Interviewer: What is the target, and where does the binder sit?

Designer: It is an HPt domain-containing protein from Gammaproteobacteria, possibly one domain of it. The site is a helical surface mixing hydrophobic and polar side chains. The structures and binding effects here are a model's presumably reasonable guesses, not measurements.

Interviewer: The target sequence is: MANSAVTPTLDIQMLAHLEKTVGHEIIQFVIQQFLEYAPQQLQALQNSLKNSDLETLSQQAHQFKGESLQIGANQLGSLCDQLENFAEAGQLEAASAHLVKLEPEILRLKAALSQVNNDD

The starting 91-residue minibinder is: MSIKEIKEELEEYLKKMEEIEDKVPPSNRTIVRTVKFVFYFIKFDLRVAEESGATEEELEKIRRKLDFVLNFVKKFLKEYEEEEKEKEKKK

The predicted pose of the binder on its target:
């Protein structure tokens, strides 16, 4: 139930705190790696779904969730969590309908991360 | 440069990070965990390279990512070791 409380695309405070802890160079590297791999992660999810391989889909969704949450991408993490749940429940059609939400969210995340870099 | 060589160096330093993770202060522990996460991104690259075959250019890109992280890791480990020596001198 999250219709009245929208999960933010990016937890800017969490990301800023992480940057102070690990340093600017490492955070920029993590962000760059995440954005570079996001299309590949999406493609892997799409391939697993196409093959009806729900076990692999669940594992991939779980991993992408963890990667998303590491940088404060809470909405993308939430979408990955829901996809993982559909896969574990064997709900192929629900997983398919849900997967289409990931690419728009990745694009929103990329824009949000670019805005944080520009404000520095 | 081979995938095996890249994996071996990555695993060497990942093990070093794991060995000190519980020994460092909380703020440094966050650094260790973040570095480990970066190593897992690079391990993903290596898995894709093994499964689909990688050009020399793709392998060099992976090598450069590892080198960037290792440069940071080596400095971090050097500072950690120097701090441990200072603690020993004060005992």
């Amino acid at each position: 139930m999250a219709n009245s409380a929208v999960t933010p695309t990016l937890d800017i405070q969490m990301l800023a705190h992480l940057e102070k802890t690990v340093g600017h160079e490492i955070i920029q590297f993590v962000i760059q790696q995440f954005l570079e791999y996001a299309p590949q992660q999406l493609q892997a999810l799409q391939n697993s779904l196409k093959n009806s391989d729900l076990e692999t889909l669940s594992q991939q969704a779980h991993q992408f969730k963890g990667e998303s949450l590491q940088i404060g991408a809470n909405q993308l993490g939430s979408l990955c969590d829901q996809l993982e749940n559909f896969a574990e429940a064997g709900q192929l059609e629900a997983a398919s309908a849900h997967l289409v939400k990931l690419e728009p969210e990745i694009l929103r995340l990329k824009a949000a991360l670019s805005q944080v870099n520009n404000d520095d | 440069m081979s995938i095996k060589e890249i994996k071996e160096e990555l695993e060497e330093y990942l093990k070093k990070m794991e060995e000190i993770e519980d020994k460092v202060p909380p703020s440094n522990r966050t650094i260790v965990r973040t570095v480990k996460f970066v190593f897992y991104f690079i391990k993903f690259d290596l898995r894709v390279a093994e499964e689909s075959g990688a050009t020399e250019e793709e392998l060099e890109k992976i090598r450069r990512k590892l080198d960037f992280v290792l440069n940071f890791v080596k400095k971090f480990l050097k500072e950690y070791e120097e701090e441990e020596k200072e603690k020993e001198k004060k005992k």

How do they meet?

Designer: From the binder's second helix, Ile31 rests on target Thr21 and Val22, Thr34 hydrogen-bonds to Gln70, Phe37 lies over Gly66, Glu67 and Gln70, Val38 meets Phe29, and Phe41 meets Gln33 and Tyr37. From its third helix, Lys65, Phe68 and Phe72 touch target Phe29, Glu25 and Ile26, respectively.

Interviewer: What happens when binder Phe72 changes to Asp?

Designer: Predicted affinity decreases. The ring covered target Ile26, and with Asp the binder cannot be placed reliably. A short, charged side chain is probably a poor partner for that hydrophobic residue.

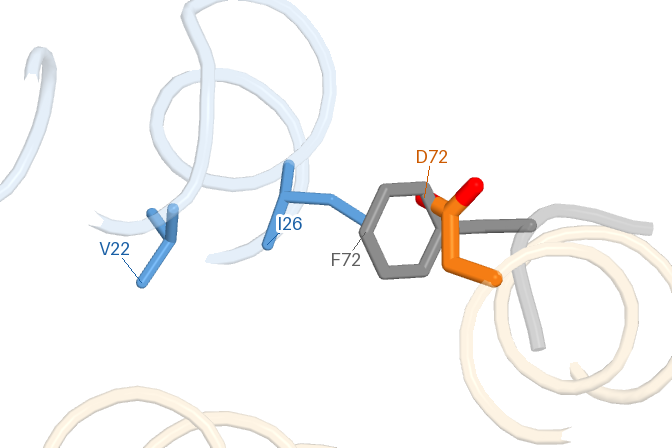
Phe72 to Asp near target Val22 and Ile26, with the old side chain gray, the new one orange and target residues blue. Only one of the repeated predictions is pictured each time, with dashes for its possible hydrogen bonds; the discussion ignores those that don't recur across predictions.

Interviewer: What about Phe41 to Ile, Phe44 to Asp and Phe72 to Asp together?

Designer: Predicted affinity is far lower, and the docking is uncertain. Phe41 lay against target Gln33 and Tyr37, Phe44 grazed Gln40, and Phe72 covered Ile26. This exceeds the loss from Asp72 alone, so the other changes probably add harm, though their shares are unknown.

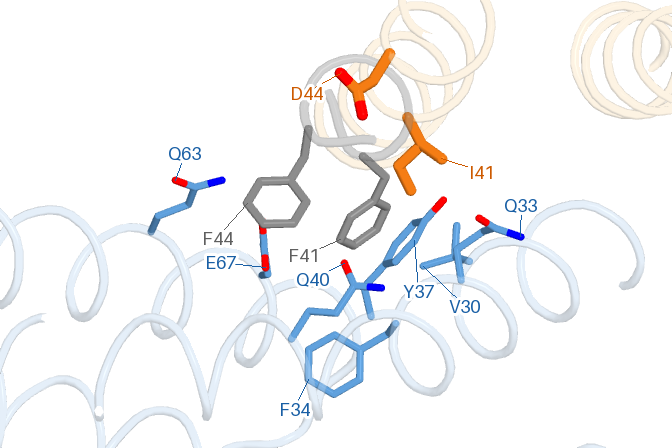
Phe41 to Ile and Phe44 to Asp, with target Gln33, Tyr37 and Gln40.

Interviewer: And Thr34 to Phe, Phe41 to Asp and Phe44 to Leu?

Designer: These are predicted to destabilize the complex greatly, leaving no dependable arrangement. Phe cannot make Thr34's side-chain hydrogen bond to target Gln70, and Asp puts a charge where a ring met Tyr37. Either could matter, as could Leu44.

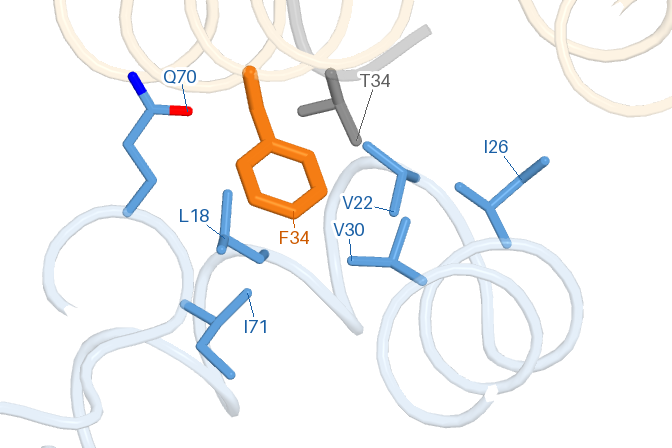
Thr34 to Phe, with target Val22, Ile26 and Gln70.

Interviewer: What does Val69 to Glu do?

Designer: Predicted affinity falls sharply. Val69, on the third helix, has no consistent target contact, so contacts don't explain why the binder's placement becomes uncertain. A charge here might disturb the packing of its own helices.

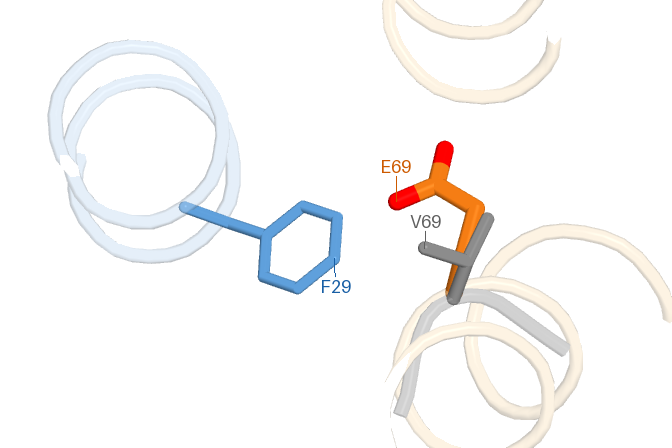
Val69 to Glu, with target Phe29.

Interviewer: Suppose we combine Lys61 to Gln, Lys65 to Asp and Phe72 to Leu.

Designer: Predicted affinity is lower, with no trustworthy binding geometry. Lys61 had no lasting contact, but Lys65 lay on target Phe29 and Phe72 on Ile26. Asp65 would bring negative charge near target Glu36, a plausible cost that this variant doesn't isolate.

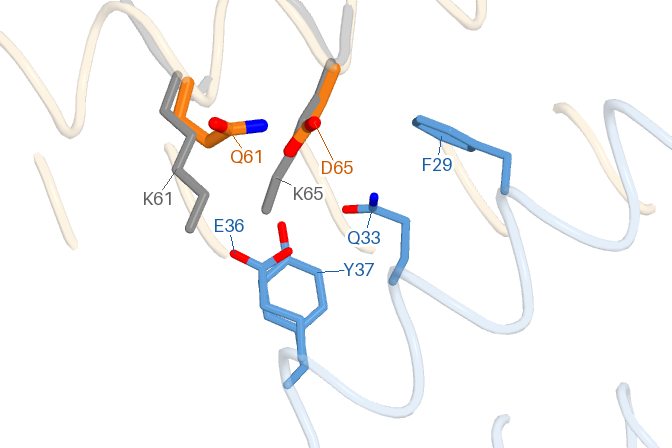
Lys65 to Asp and Lys61 to Gln, overlaid on the earlier pose, with target Phe29, Gln33 and Glu36.

Interviewer: How about Phe72 to Ile?

Designer: Predicted affinity is essentially unchanged, so Phe stays. Ile touches target Ile26 just as the ring did, suggesting that this contact needs hydrophobic bulk but not necessarily an aromatic ring.

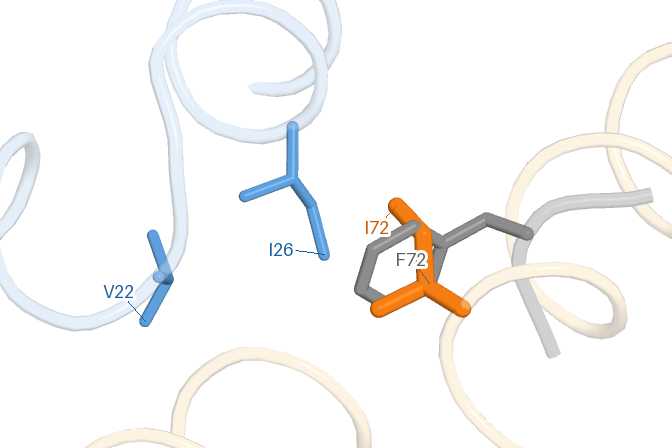
Phe72 to Ile, with target Val22 and Ile26.

Interviewer: What of Phe44 to Leu, Asp45 to Val and Lys65 to Ser?

Designer: The combination is predicted to destabilize the complex, and its geometry is unresolved. Phe44 and Asp45 only brushed target Gln40 and Tyr37, respectively. Ser may be too short to replace Lys65 against Phe29, but the cause could lie with any of the changes.

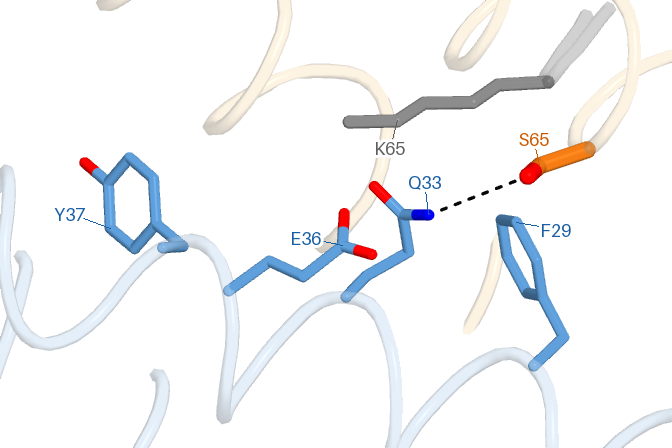
Lys65 to Ser, with target Phe29, Gln33 and Glu36.

Interviewer: And Ser27 to Leu, Asp45 to Leu and Val69 to Ile?

Designer: Predicted affinity stays about level. Leu27 gains contact with target Thr21, Leu45 loses Asp's faint touch on Tyr37, and Ile69 just reaches Ile26. These shifts may be minor or may cancel, and the starting sequence remains the best design so far.

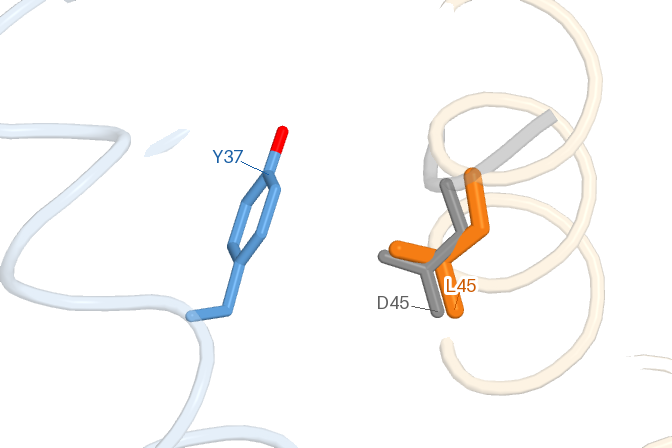
Asp45 to Leu, with target Tyr37.

Interviewer: What follows from Thr30 to Gly?

Designer: Predicted affinity decreases, and the binder's position is left in doubt. Thr30 only skimmed target Leu18. Gly removes that touch and is also a poor helix former, so it may loosen the second helix.

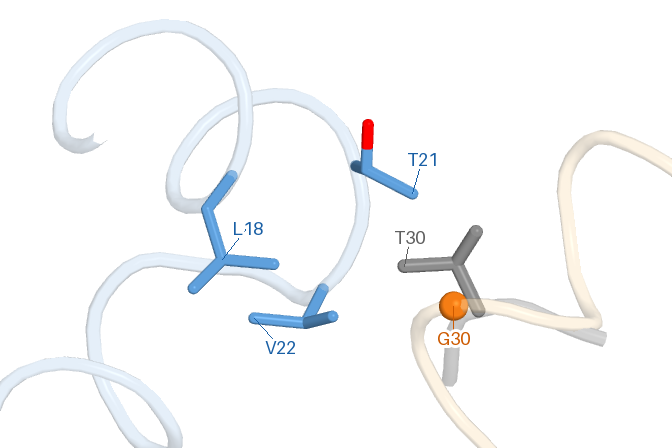
Thr30 to Gly, overlaid on the earlier pose, with target Leu18, Thr21 and Val22.

Interviewer: And Val38 to Trp?

Designer: That is predicted to destabilize the complex severely. Val38 fitted against target Phe29, whereas the Trp variant has no convincing fit. Its much larger side chain probably lacks room between the helices.

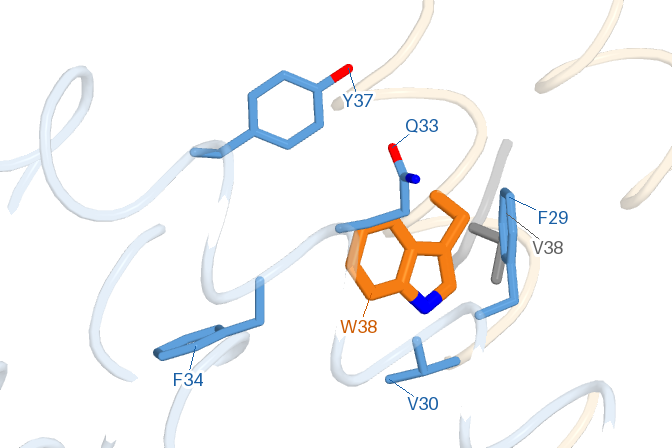
Val38 to Trp, with target Phe29, Val30 and Gln33.

Interviewer: What about Lys65 to Leu?

Designer: Predicted affinity is lower, and the docking becomes unreliable. Leu could in principle cover target Phe29 as Lys did, so the loss hints that Lys's reach or charged tip matters too.

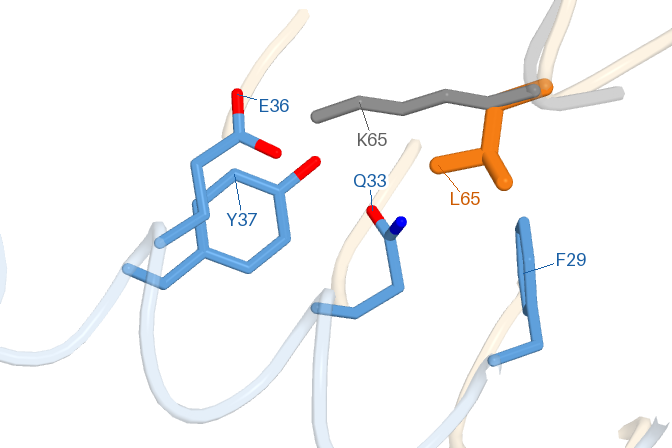
Lys65 to Leu, overlaid on the earlier pose, with target Phe29, Gln33 and Glu36.

Interviewer: How does Phe72 to Tyr fare?

Designer: Predicted affinity increases, making this the best design so far. The ring still covers target Ile26, and Tyr adds a hydrogen bond to the backbone of Val22, which may anchor this end of the interface. Binder Phe37 also gains contact with target Val30, and binder Phe44 settles against Gln40.

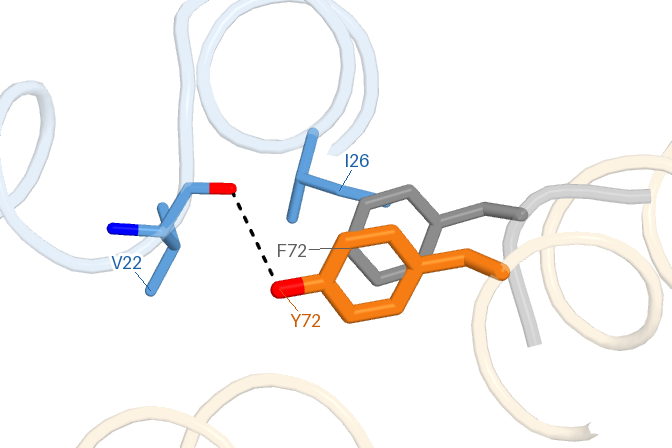
Phe72 to Tyr, with target Val22 and Ile26.

Interviewer: With Tyr72 in place, what does Ile31 to Ala do?

Designer: It is predicted to destabilize the complex. Ile31 leaned on target Thr21, while Ala keeps no regular contact. The new contacts of binder Phe37 and Phe44 also go, suggesting that Ile31 helps seat the whole helix.

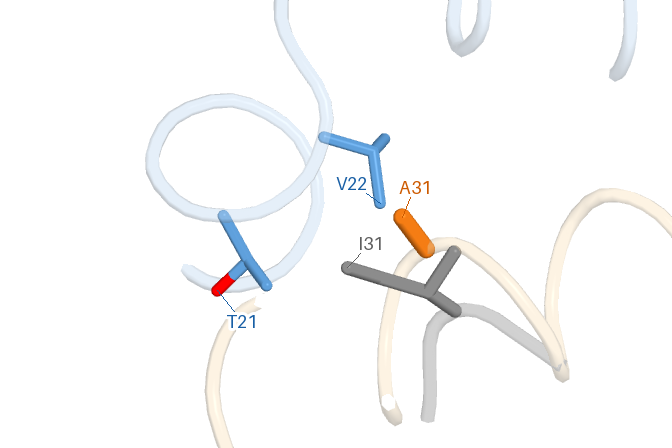
Ile31 to Ala, with target Thr21 and Val22.

Interviewer: And Phe68 to Arg?

Designer: Predicted affinity drops steeply, with no clear docking. Phe68 lay across target Glu25 and Phe29. Although Arg might pair with Glu25, the result suggests that hydrophobic cover for Phe29 matters more.

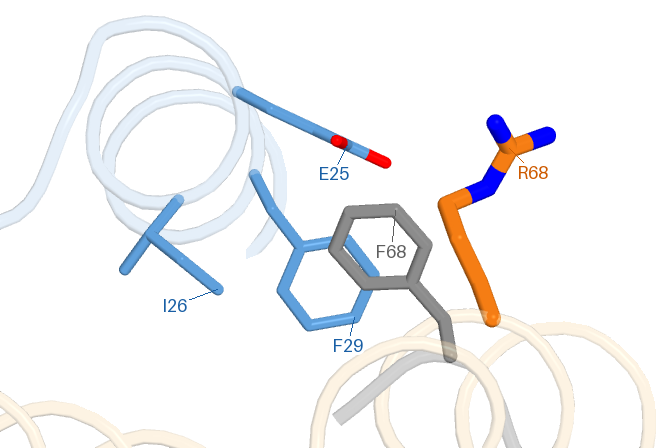
Phe68 to Arg, with target Glu25, Ile26 and Phe29.

Interviewer: What happens with Phe41 to Leu?

Designer: Predicted affinity is higher, so Leu41 joins Tyr72. Phe touched target Gln33, Phe34, Tyr37 and Glu67. Leu keeps only Gln33 and Tyr37, and binder Thr34 loses its hydrogen bond to Gln70. Those losses don't explain the gain, though a smaller hydrophobic side chain may fit with less strain.

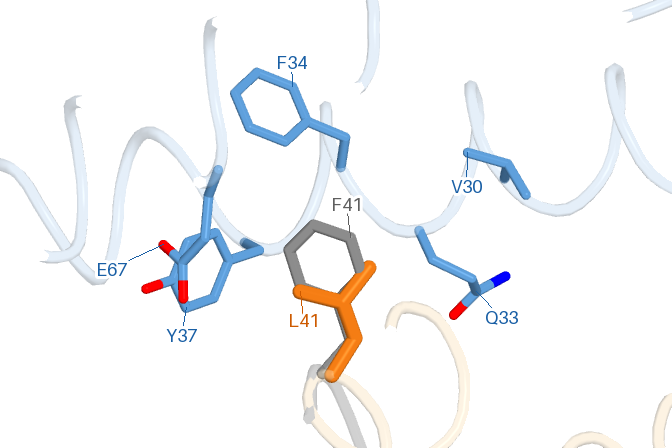
Phe41 to Leu, with target Gln33, Phe34, Tyr37 and Glu67.

Interviewer: And Phe37 to Leu on that background?

Designer: This is predicted to stabilize the complex and is carried forward. Leu keeps the ring's contacts with target Glu67 and Gln70 but gives up Val30 and Ile71. Binder Arg33 gains a backbone hydrogen bond with target Gln70, and Leu41 reaches target Phe34. Less bulk may let the helix settle closer.

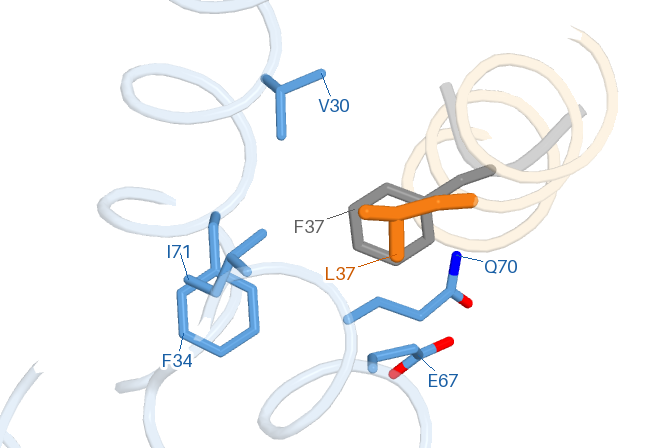
Phe37 to Leu, with target Val30, Glu67, Gln70 and Ile71.

Interviewer: What about Phe44 to His?

Designer: Predicted affinity decreases, so Phe stays. By now its ring lies against target Tyr37, Gln40 and Gln41. His keeps the first two and hydrogen-bonds to Gln40, but loses Gln41. The bond apparently doesn't repay the loss of a larger, more hydrophobic ring.

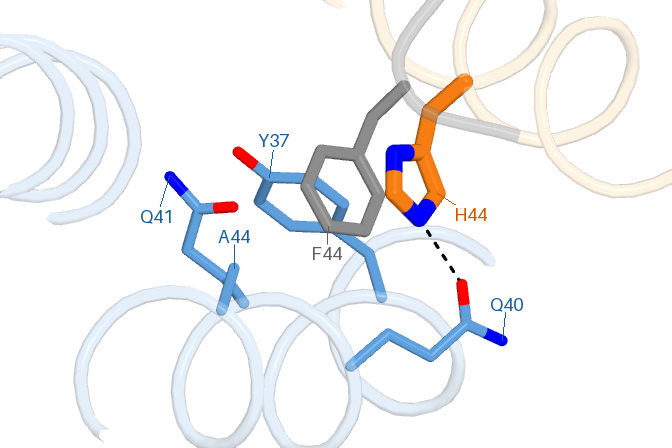
Phe44 to His, with target Tyr37, Gln40 and Gln41.

Interviewer: And Lys65 to Ile?

Designer: Predicted affinity is much lower, and the binder has no reliable placement. In the best design so far, Lys65 runs along target Phe29 and Gln33, hydrogen-bonds to Gln33 and forms a salt bridge with Glu36. Ile, like Leu, can make neither polar interaction, which probably contributes to both losses.

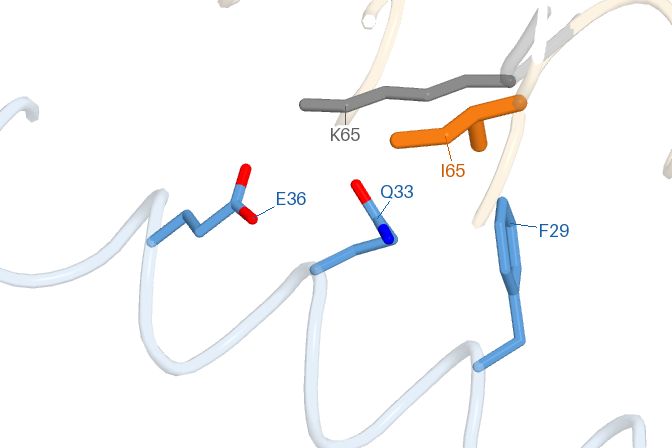
Lys65 to Ile, overlaid on the earlier pose, with target Phe29, Gln33 and Glu36.

Interviewer: What do Tyr40 to Arg, Arg63 to Lys and Lys87 to Arg do together?

Designer: They are predicted to stabilize the complex, and all are kept. Tyr40 only grazed target Gln63 and Glu67, whereas Arg40 forms a salt bridge with Glu67 and a hydrogen bond to Gln70. Binder positions 63 and 87 have no persistent target contact before or after. Arg40 is therefore the likeliest contributor, though it is not tested alone.

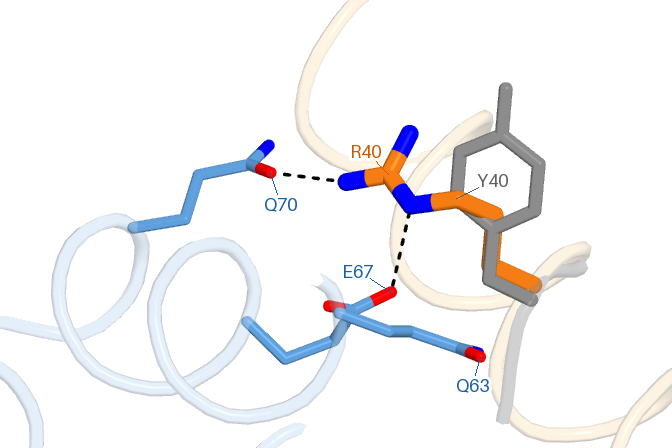
Tyr40 to Arg, with target Gln63, Glu67 and Gln70.

Interviewer: Which design comes out best overall?

Designer: That one, carrying Leu37, Arg40, Leu41, Lys63, Tyr72 and Arg87. Its predicted affinity is far higher than the starting design's, and its interface is modelled with confidence.

Its sequence is: MSIKEIKEELEEYLKKMEEIEDKVPPSNRTIVRTVKLVFRLIKFDLRVAEESGATEEELEKIKRKLDFVLNYVKKFLKEYEEEEKEREKKK

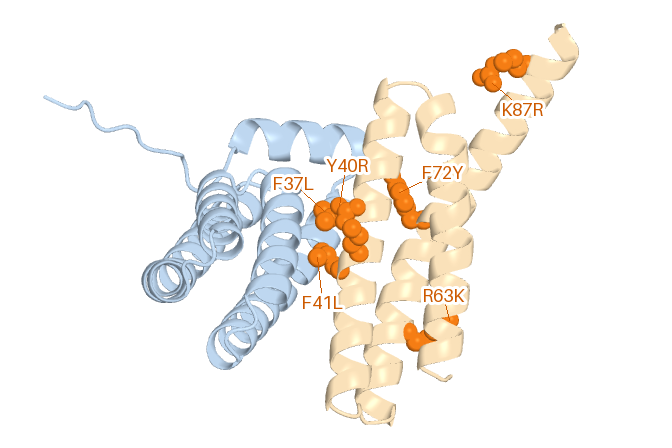
The final complex, with the target pale blue, the binder pale orange and side chains that differ from the start as orange spheres.

Interviewer: So what does this target want from a binder?

Designer: The predictions favor hydrophobic side chains of the right size along the second helix. That means Ile31 against target Thr21, a compact Val38 against Phe29, Leu37 beside Glu67 and Gln70, Leu41 against Gln33, Phe34 and Tyr37, and Phe44 over Tyr37, Gln40 and Gln41. Binder Thr30 and Thr34 add contacts with target Thr21 and Val22.

On the third helix, they favor Phe68 over target Glu25 and Phe29, and Tyr72 covering Ile26 while bonding to the Val22 backbone. Long, positive side chains suit the target's glutamates: Lys65 for Glu36 and, less certainly, Arg40 for Glu67.

They disfavor Gly at binder position 30, Ala at 31, Trp at 38, His at 44, a purely hydrophobic replacement for Lys65, and the charged residues tried at 68, 69 and 72.